Binder design against a DUF385 domain-containing protein from Myxococcia

The binder covered a largely hydrophobic surface of its target, a DUF385 domain-containing protein from Myxococcia. Most of that surface came from leucine-rich helices near the target's N-terminus and the loop between them. All structures and effects on binding described here came from computational prediction, not from laboratory measurement.

Target sequence: MDADWIMTRLNPLVTLVLRSPLHFPLSLGLMLLTVTGRRSGRRYTIPVGYQRRGNCLLVLVSKARRKRWWRNYIDPGPVELRVRGRTVCGEARCVPCGGKEFREAFESTFQRQPGLGRQFGISYDRRAGLTGEQLKKIAEDGAVVKITLAPAPPHGR

Starting minibinder, 86 residues: QKPFSFFSPYAPLMLMLLALLKDQGDDEEYKKIEKEFYKFAKENGLDPKFAKELMEIVPRSKNPAEAFKELNKAYMKEYKKEEAAQ

In silico complex, binder last:
């Protein structure tokens, strides 16, 4: 199974569904992320997979060298999200590549979804966990964006 | 416990694609995606009874919009079972 071609083929429909009352069940694992490009100033919206970690969301970026959106968050910056039918704001930042936080983001995700390792060029074994060689391979073309969700606005705002 | 594939968006994405392919009459591509769905379900531990229930929705639906509504209902019902079990 190669999920990337499915997502690419269906992106406009996915965006439509995620904005609609019929967003569930796609919204369990997909959200809309609106970025303001640093160079262009243009706002653009993309569907991305995500993992919830308390008040934070993790976005694991496969084929990261071919994608530009996550580079906007090398320095922390604002992001607007459509998550499970709700529009929320947050602050996004890239997690430093290859470090402990980077490894923990992939490890915790692959423990829940070992098949996702194939999108990052590895065969994940739950018992063994991520090896150093696998982490190195992921780091060659993977990125992690961590989004801290904004608190709910005050009353009447 | 819900299998991890329940939370993956790929199962509902494949089912949405199947609904569109059925509506377009693309039988060859429909069969290819159908095989991919069952392969995904098996490899990722989606409950076989639930996978079968999901796959029965598409051919019985009049159009993609009805298929999407029925898929939403089936997932919501299954999700509520998990909440009640907590």

At the start, the binder's first helix lay against target A3, L10, L13, V17, P25, L26, G29 and L30. Its fourth helix covered target L22, F24 and P25, and its N-terminal loop reached target L28, R112 and Q113. Each step made one substitution in the baseline, meaning the best binder design up to that point.

1. R60K: no real change in predicted binding. Position 60 lay in the binder's third helix, where neither arginine nor lysine made steady contact with the target. Exchanging one positive side chain for another off the interface seemed to matter little, although binder K69 lost its contact with target L22. The starting design remained the baseline.

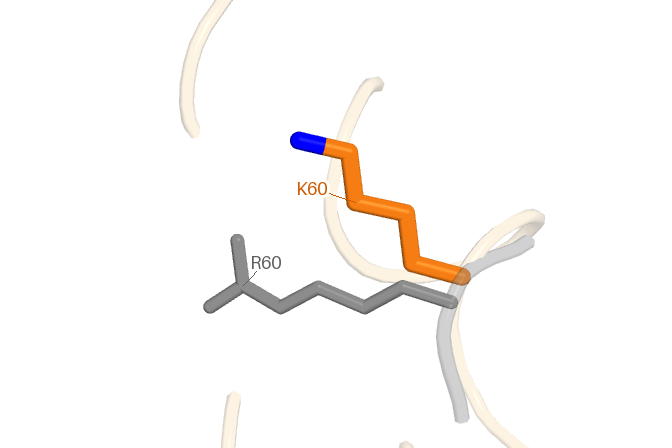
R60K, with the old side chain in gray and the new one in orange; target residues, blue in close-ups, were too distant to be drawn here. These views use one predicted model apiece and draw its polar contacts as dashes; some don't hold up in repeat predictions, and the text doesn't count them.

2. Y75V was predicted to weaken affinity for the target sharply. In the binder's fourth helix, Y75 had rested against target F24 and P25; with valine, the binder could not be placed on the target with confidence. A short, branched side chain probably could not replace the broad face that an aromatic ring offered those two residues. Tyrosine stayed.

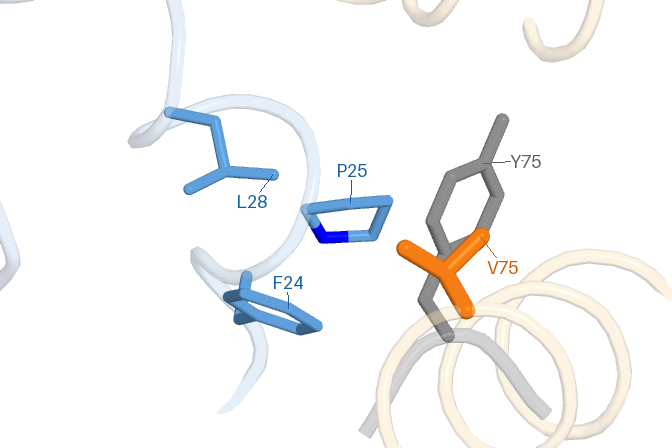
Y75V, shown with target F24, P25 and L28.

3. The binder with N72R roughly matched the baseline in predicted binding. Asparagine, in the fourth helix, had touched target L22 and hydrogen-bonded to the backbone of target F24, whereas arginine lay against target P25. Elsewhere, binder Y10 and N44 reached target L116 and Q113 respectively, binder K69 left target L22, and binder K39 came near the similarly charged target R118. Gains and losses may have cancelled out, and the substitution was not kept.

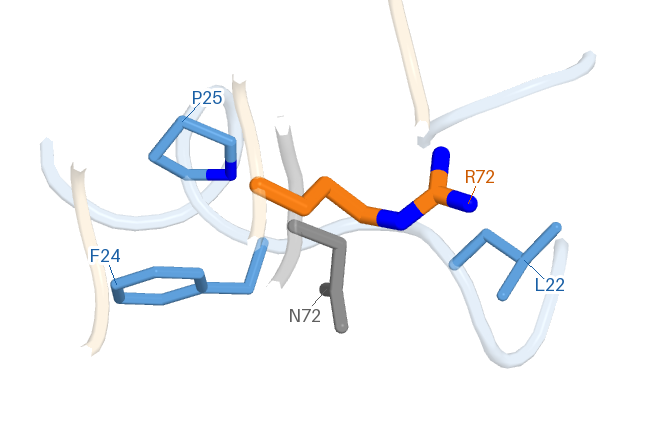
N72R, shown with target L22, F24 and P25.

4. Y10L amounted to a predicted improvement. Tyrosine, in the binder's first helix, had leaned on target A3, while leucine only grazed target M1 and I6. Such light contact did not by itself explain the gain, though a smaller side chain well suited to a helix may have fitted more easily beside the target's N-terminus. Y10L entered the baseline.

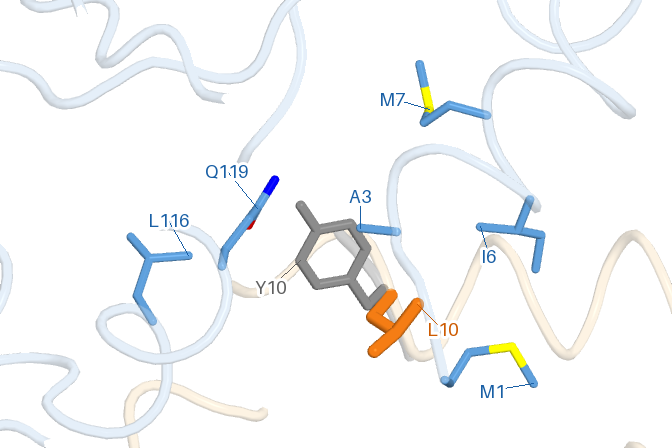
Y10L, with nearby target residues including M1, A3, I6 and M7.

5. Following F7Y, the complex showed improved binding in the prediction. This residue of the binder's N-terminal loop sat against target L28 both before and after. Tyrosine preserved the aromatic ring and added a hydroxyl, which may have suited a partly exposed position, but the unchanged contact left the cause open. F7Y was carried forward with Y10L.

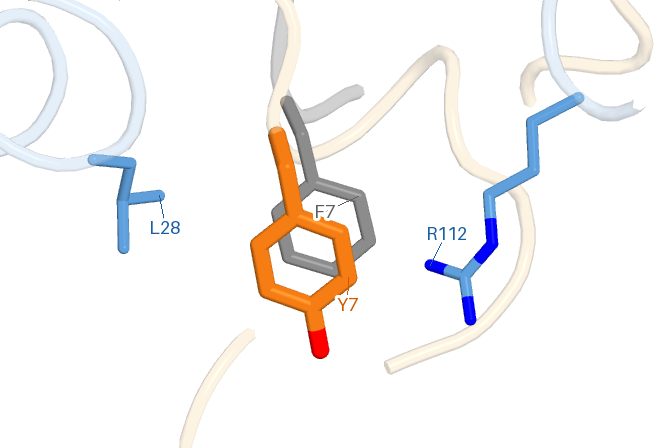
F7Y, shown with target L28 and R112.

6. M14L: a worse binder, as modelled. Methionine in the binder's first helix had touched target M1. Leucine met target I6 instead, and binder I33 picked up a contact with target M1. Both side chains were hydrophobic, so the difference may have been one of shape, with the flexible, unbranched methionine adapting better to the end of the target chain. The baseline kept M14.

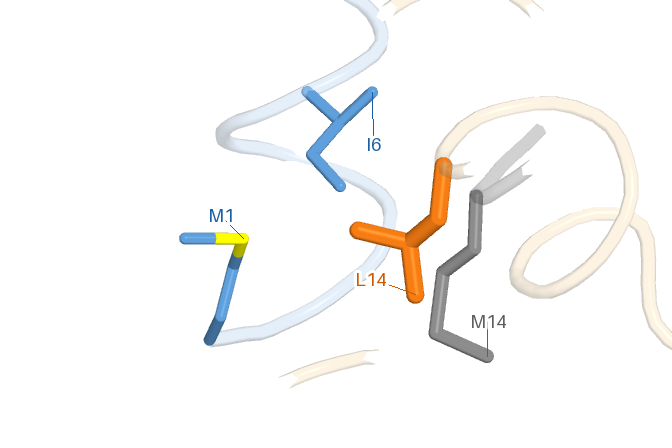
M14L, shown with target M1 and I6.

7. L13N greatly weakened the computed affinity for the target. From the first helix, binder L13 had nestled among target I6, M7, L26 and L30, and with asparagine no reliable bound arrangement emerged. A polar amide in this greasy pocket would have had to shed water with no side chain there to hydrogen-bond to, which likely accounted for the loss. Leucine was retained.

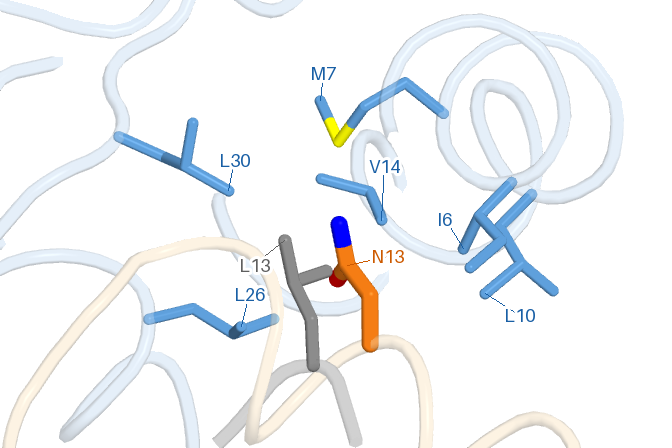
Binder L13N, shown among target I6, M7, L10, V14, L26 and L30.

8. The binder with Y75F was predicted to bind about as well as the baseline. Phenylalanine in the fourth helix covered target F24 and P25 just as tyrosine had. Taken with the valine result in step 2, this suggested that the ring did the work and the hydroxyl was dispensable. The baseline continued with Y75.

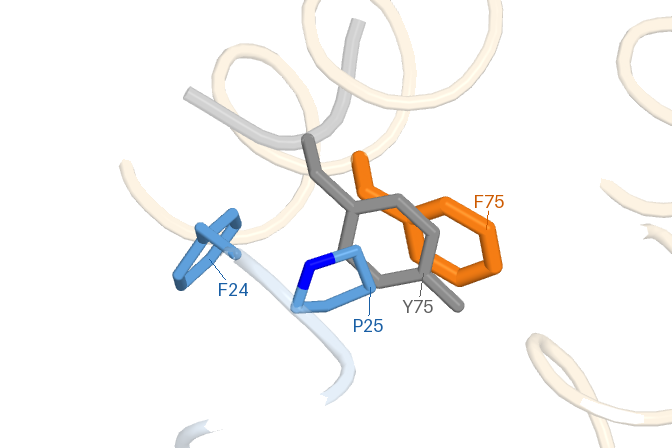
Y75F, shown with target F24 and P25.

9. L10W was a large setback for predicted binding. Binder L10, in the first helix, had been in contact with target M1. Tryptophan lay against target D2, A3 and I6 instead, and binder L71 gained a contact with target P25, yet the added contacts brought no net benefit. Since leucine had also outperformed tyrosine, this site appeared to prefer a moderate aliphatic side chain to a bulky aromatic one. The substitution was dropped.

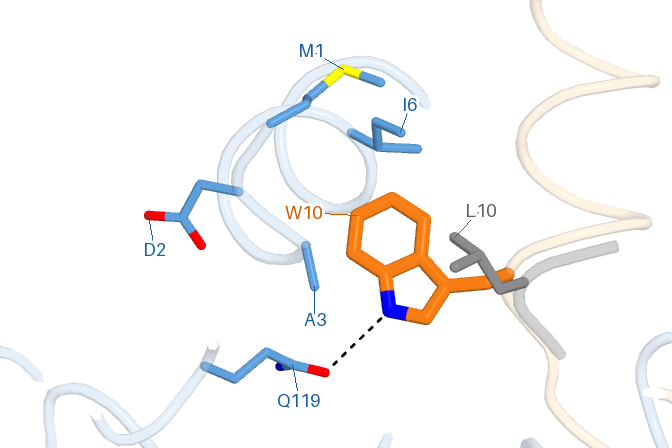
Binder L10W, shown with target M1, D2, A3, I6 and Q119.

10. Following P9N, the modelled complex showed severely impaired binding. Proline, early in the binder's first helix, had fitted against target G29 and L30, and asparagine held only the latter. Binder N72 also lost its contact with target L22, while binder I33 reached target M1 and binder K39 approached the positive target R118. The compact, nonpolar proline ring probably suited the space beside a glycine better than a polar amide did. Proline stayed.

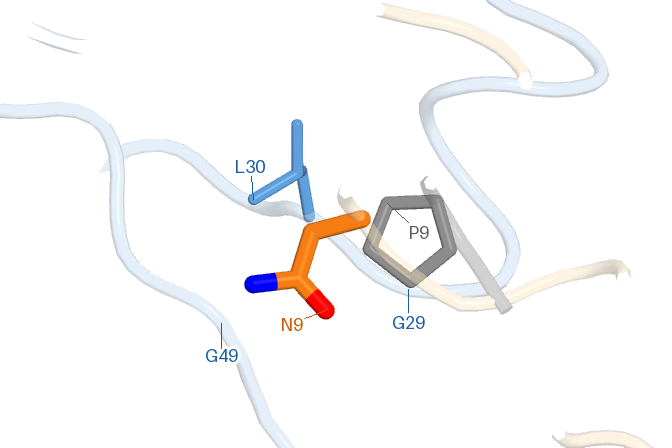
P9N, shown with target G29, L30 and G49.

11. L20Y: a far worse binder, by prediction. Leucine in the binder's first helix had pressed against target L13, but tyrosine found no lasting contact. The salt bridge from binder E29 to target R9 also disappeared, and new contacts from binder I33 to target M1 and binder F68 to target V17 did not compensate. The ring may have been too large for the site and shifted its surroundings. L20 was kept.

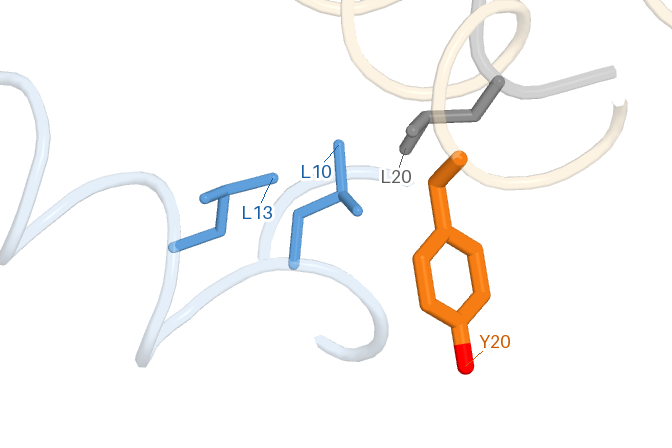
L20Y, shown with target L10 and L13.

12. F6N improved the predicted affinity for the target. Phenylalanine in the binder's N-terminal loop had lain on target L28, whereas asparagine merely brushed target R112. Giving up a hydrophobic contact was no obvious route to a gain; one possibility was that a small polar residue let the loop settle more favorably. F6N joined Y10L and F7Y in the baseline.

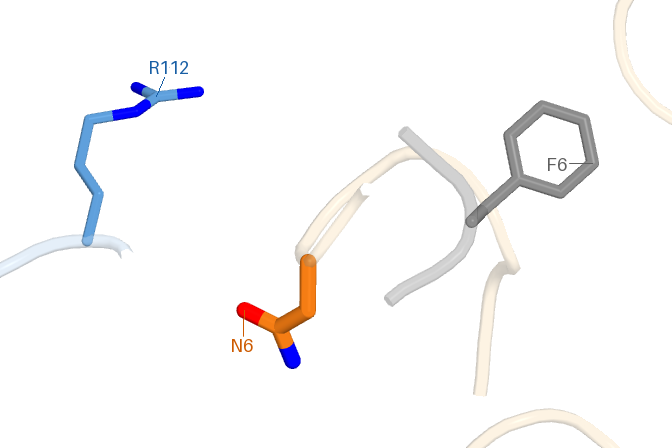
F6N beside target R112, with the previous binder superimposed on the new pose.

13. The binder with K69I came out about level with the baseline in computed binding. Both side chains reached target L22 from the fourth helix, lysine presumably through its hydrocarbon stem, so the charge seemed unimportant to that contact. A salt bridge appeared between binder E43 and target R118 without a clear overall benefit. The baseline was unchanged.

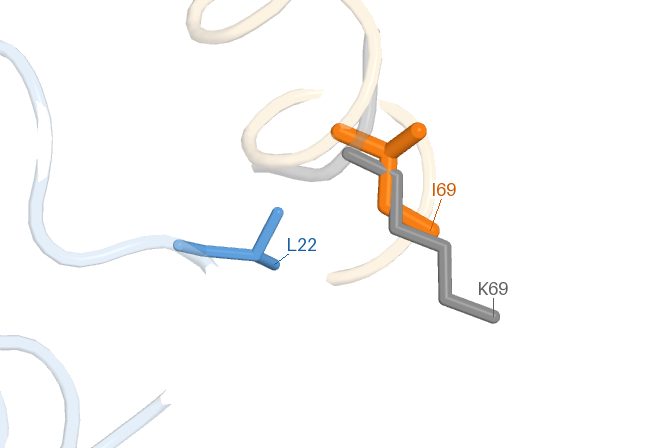
K69I, shown with target L22.

14. P9M proved a setback in the prediction. Like asparagine at this first-helix position, methionine kept the contact with target L30 but lost that with target G29. Binder E29 also lost its salt bridge to target R9. The penalty was milder than for asparagine, suggesting that hydrophobicity helped but could not replace proline's shape or rigidity. The baseline retained P9.

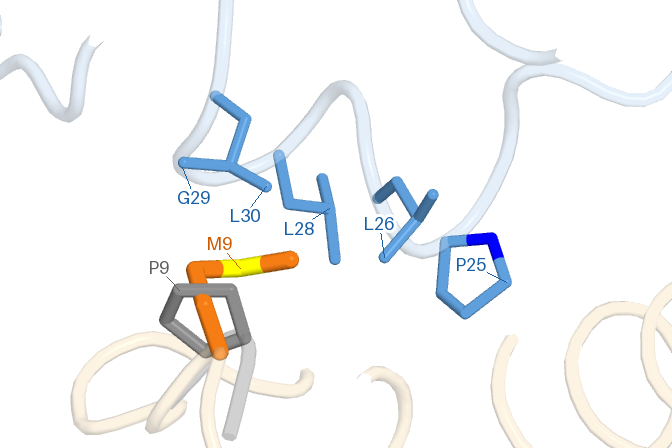
P9M, shown with target P25, L26, L28, G29 and L30.

15. Following F68L, predicted binding was essentially unchanged. Phenylalanine in the binder's fourth helix had touched target L13, and leucine touched target V17, one helical turn along. One hydrophobic contact apparently stood in for the other. The substitution was not carried forward.

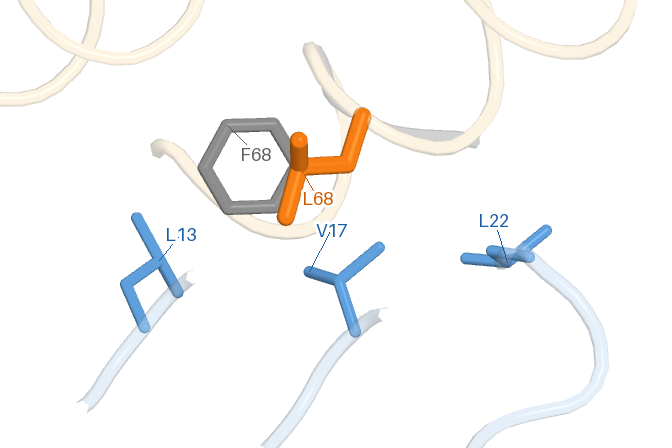
F68L, shown with target L13, V17 and L22.

16. E29I: a much worse binder, as computed. Glutamate in the binder's second helix had formed a salt bridge with target R9, while isoleucine had no stable partner on the target. In the first helix, binder L10 lost target M1 and binder L17 lost target I6. The charge pair may therefore have helped seat the neighboring hydrophobic surface as well. Glutamate was kept.

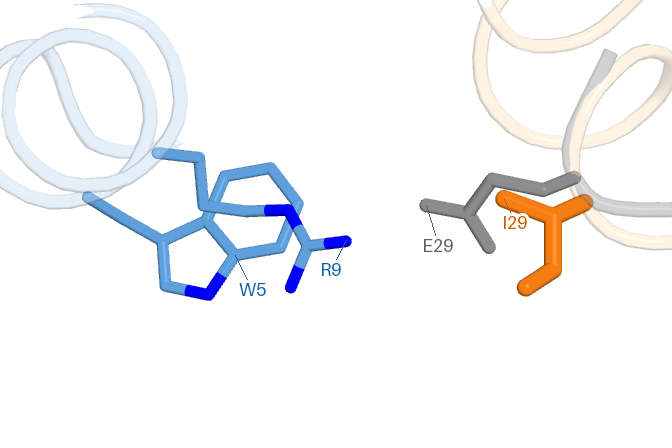
E29I, shown with target W5 and R9.

The best design overall came from step 12 and carried F6N, F7Y and Y10L. It was predicted to bind far better than the starting design, and its interface was modelled with confidence.

Final sequence: QKPFSNYSPLAPLMLMLLALLKDQGDDEEYKKIEKEFYKFAKENGLDPKFAKELMEIVPRSKNPAEAFKELNKAYMKEYKKEEAAQ

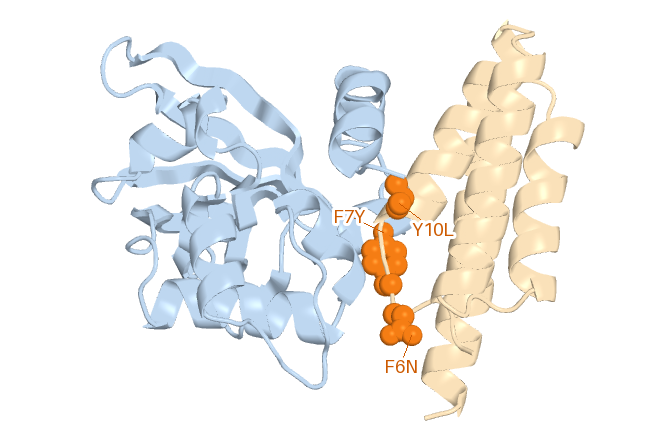
The whole final complex, with the target in pale blue, the binder in pale orange and the side chains changed by F6N, F7Y and Y10L as orange spheres.

The predictions favored a binder that laid a closely fitting hydrophobic helix across the target's N-terminal helices. Binder P9, L10, P12, L13, M14, M16, L17 and L20 formed that face, although P12, M16 and L17 were never varied. Among the residues tried, the preferred ones were proline at 9 against target G29 and L30, flexible methionine at 14, and leucine at 10, 13 and 20. Beside this face, the predictions favored glutamate at binder position 29, paired with target R9.

A second patch centered on target F24 and P25 and called for an aromatic ring at binder position 75, either tyrosine or phenylalanine, with binder M76 and Y79 also resting on target F24. In the binder's N-terminal loop, asparagine was favored at 6 and tyrosine at 7; in the final model, Y7 lay against target P25 and L28 and hydrogen-bonded to the backbone of that proline. Binder positions 60, 68, 69 and 72 each tolerated the one alternative tried. The changes to avoid, according to the predictions, were a polar residue at binder position 13, bulky aromatics at 10 or 20, leucine at 14, and loss of the proline at 9, the negative charge at 29 or the ring at 75.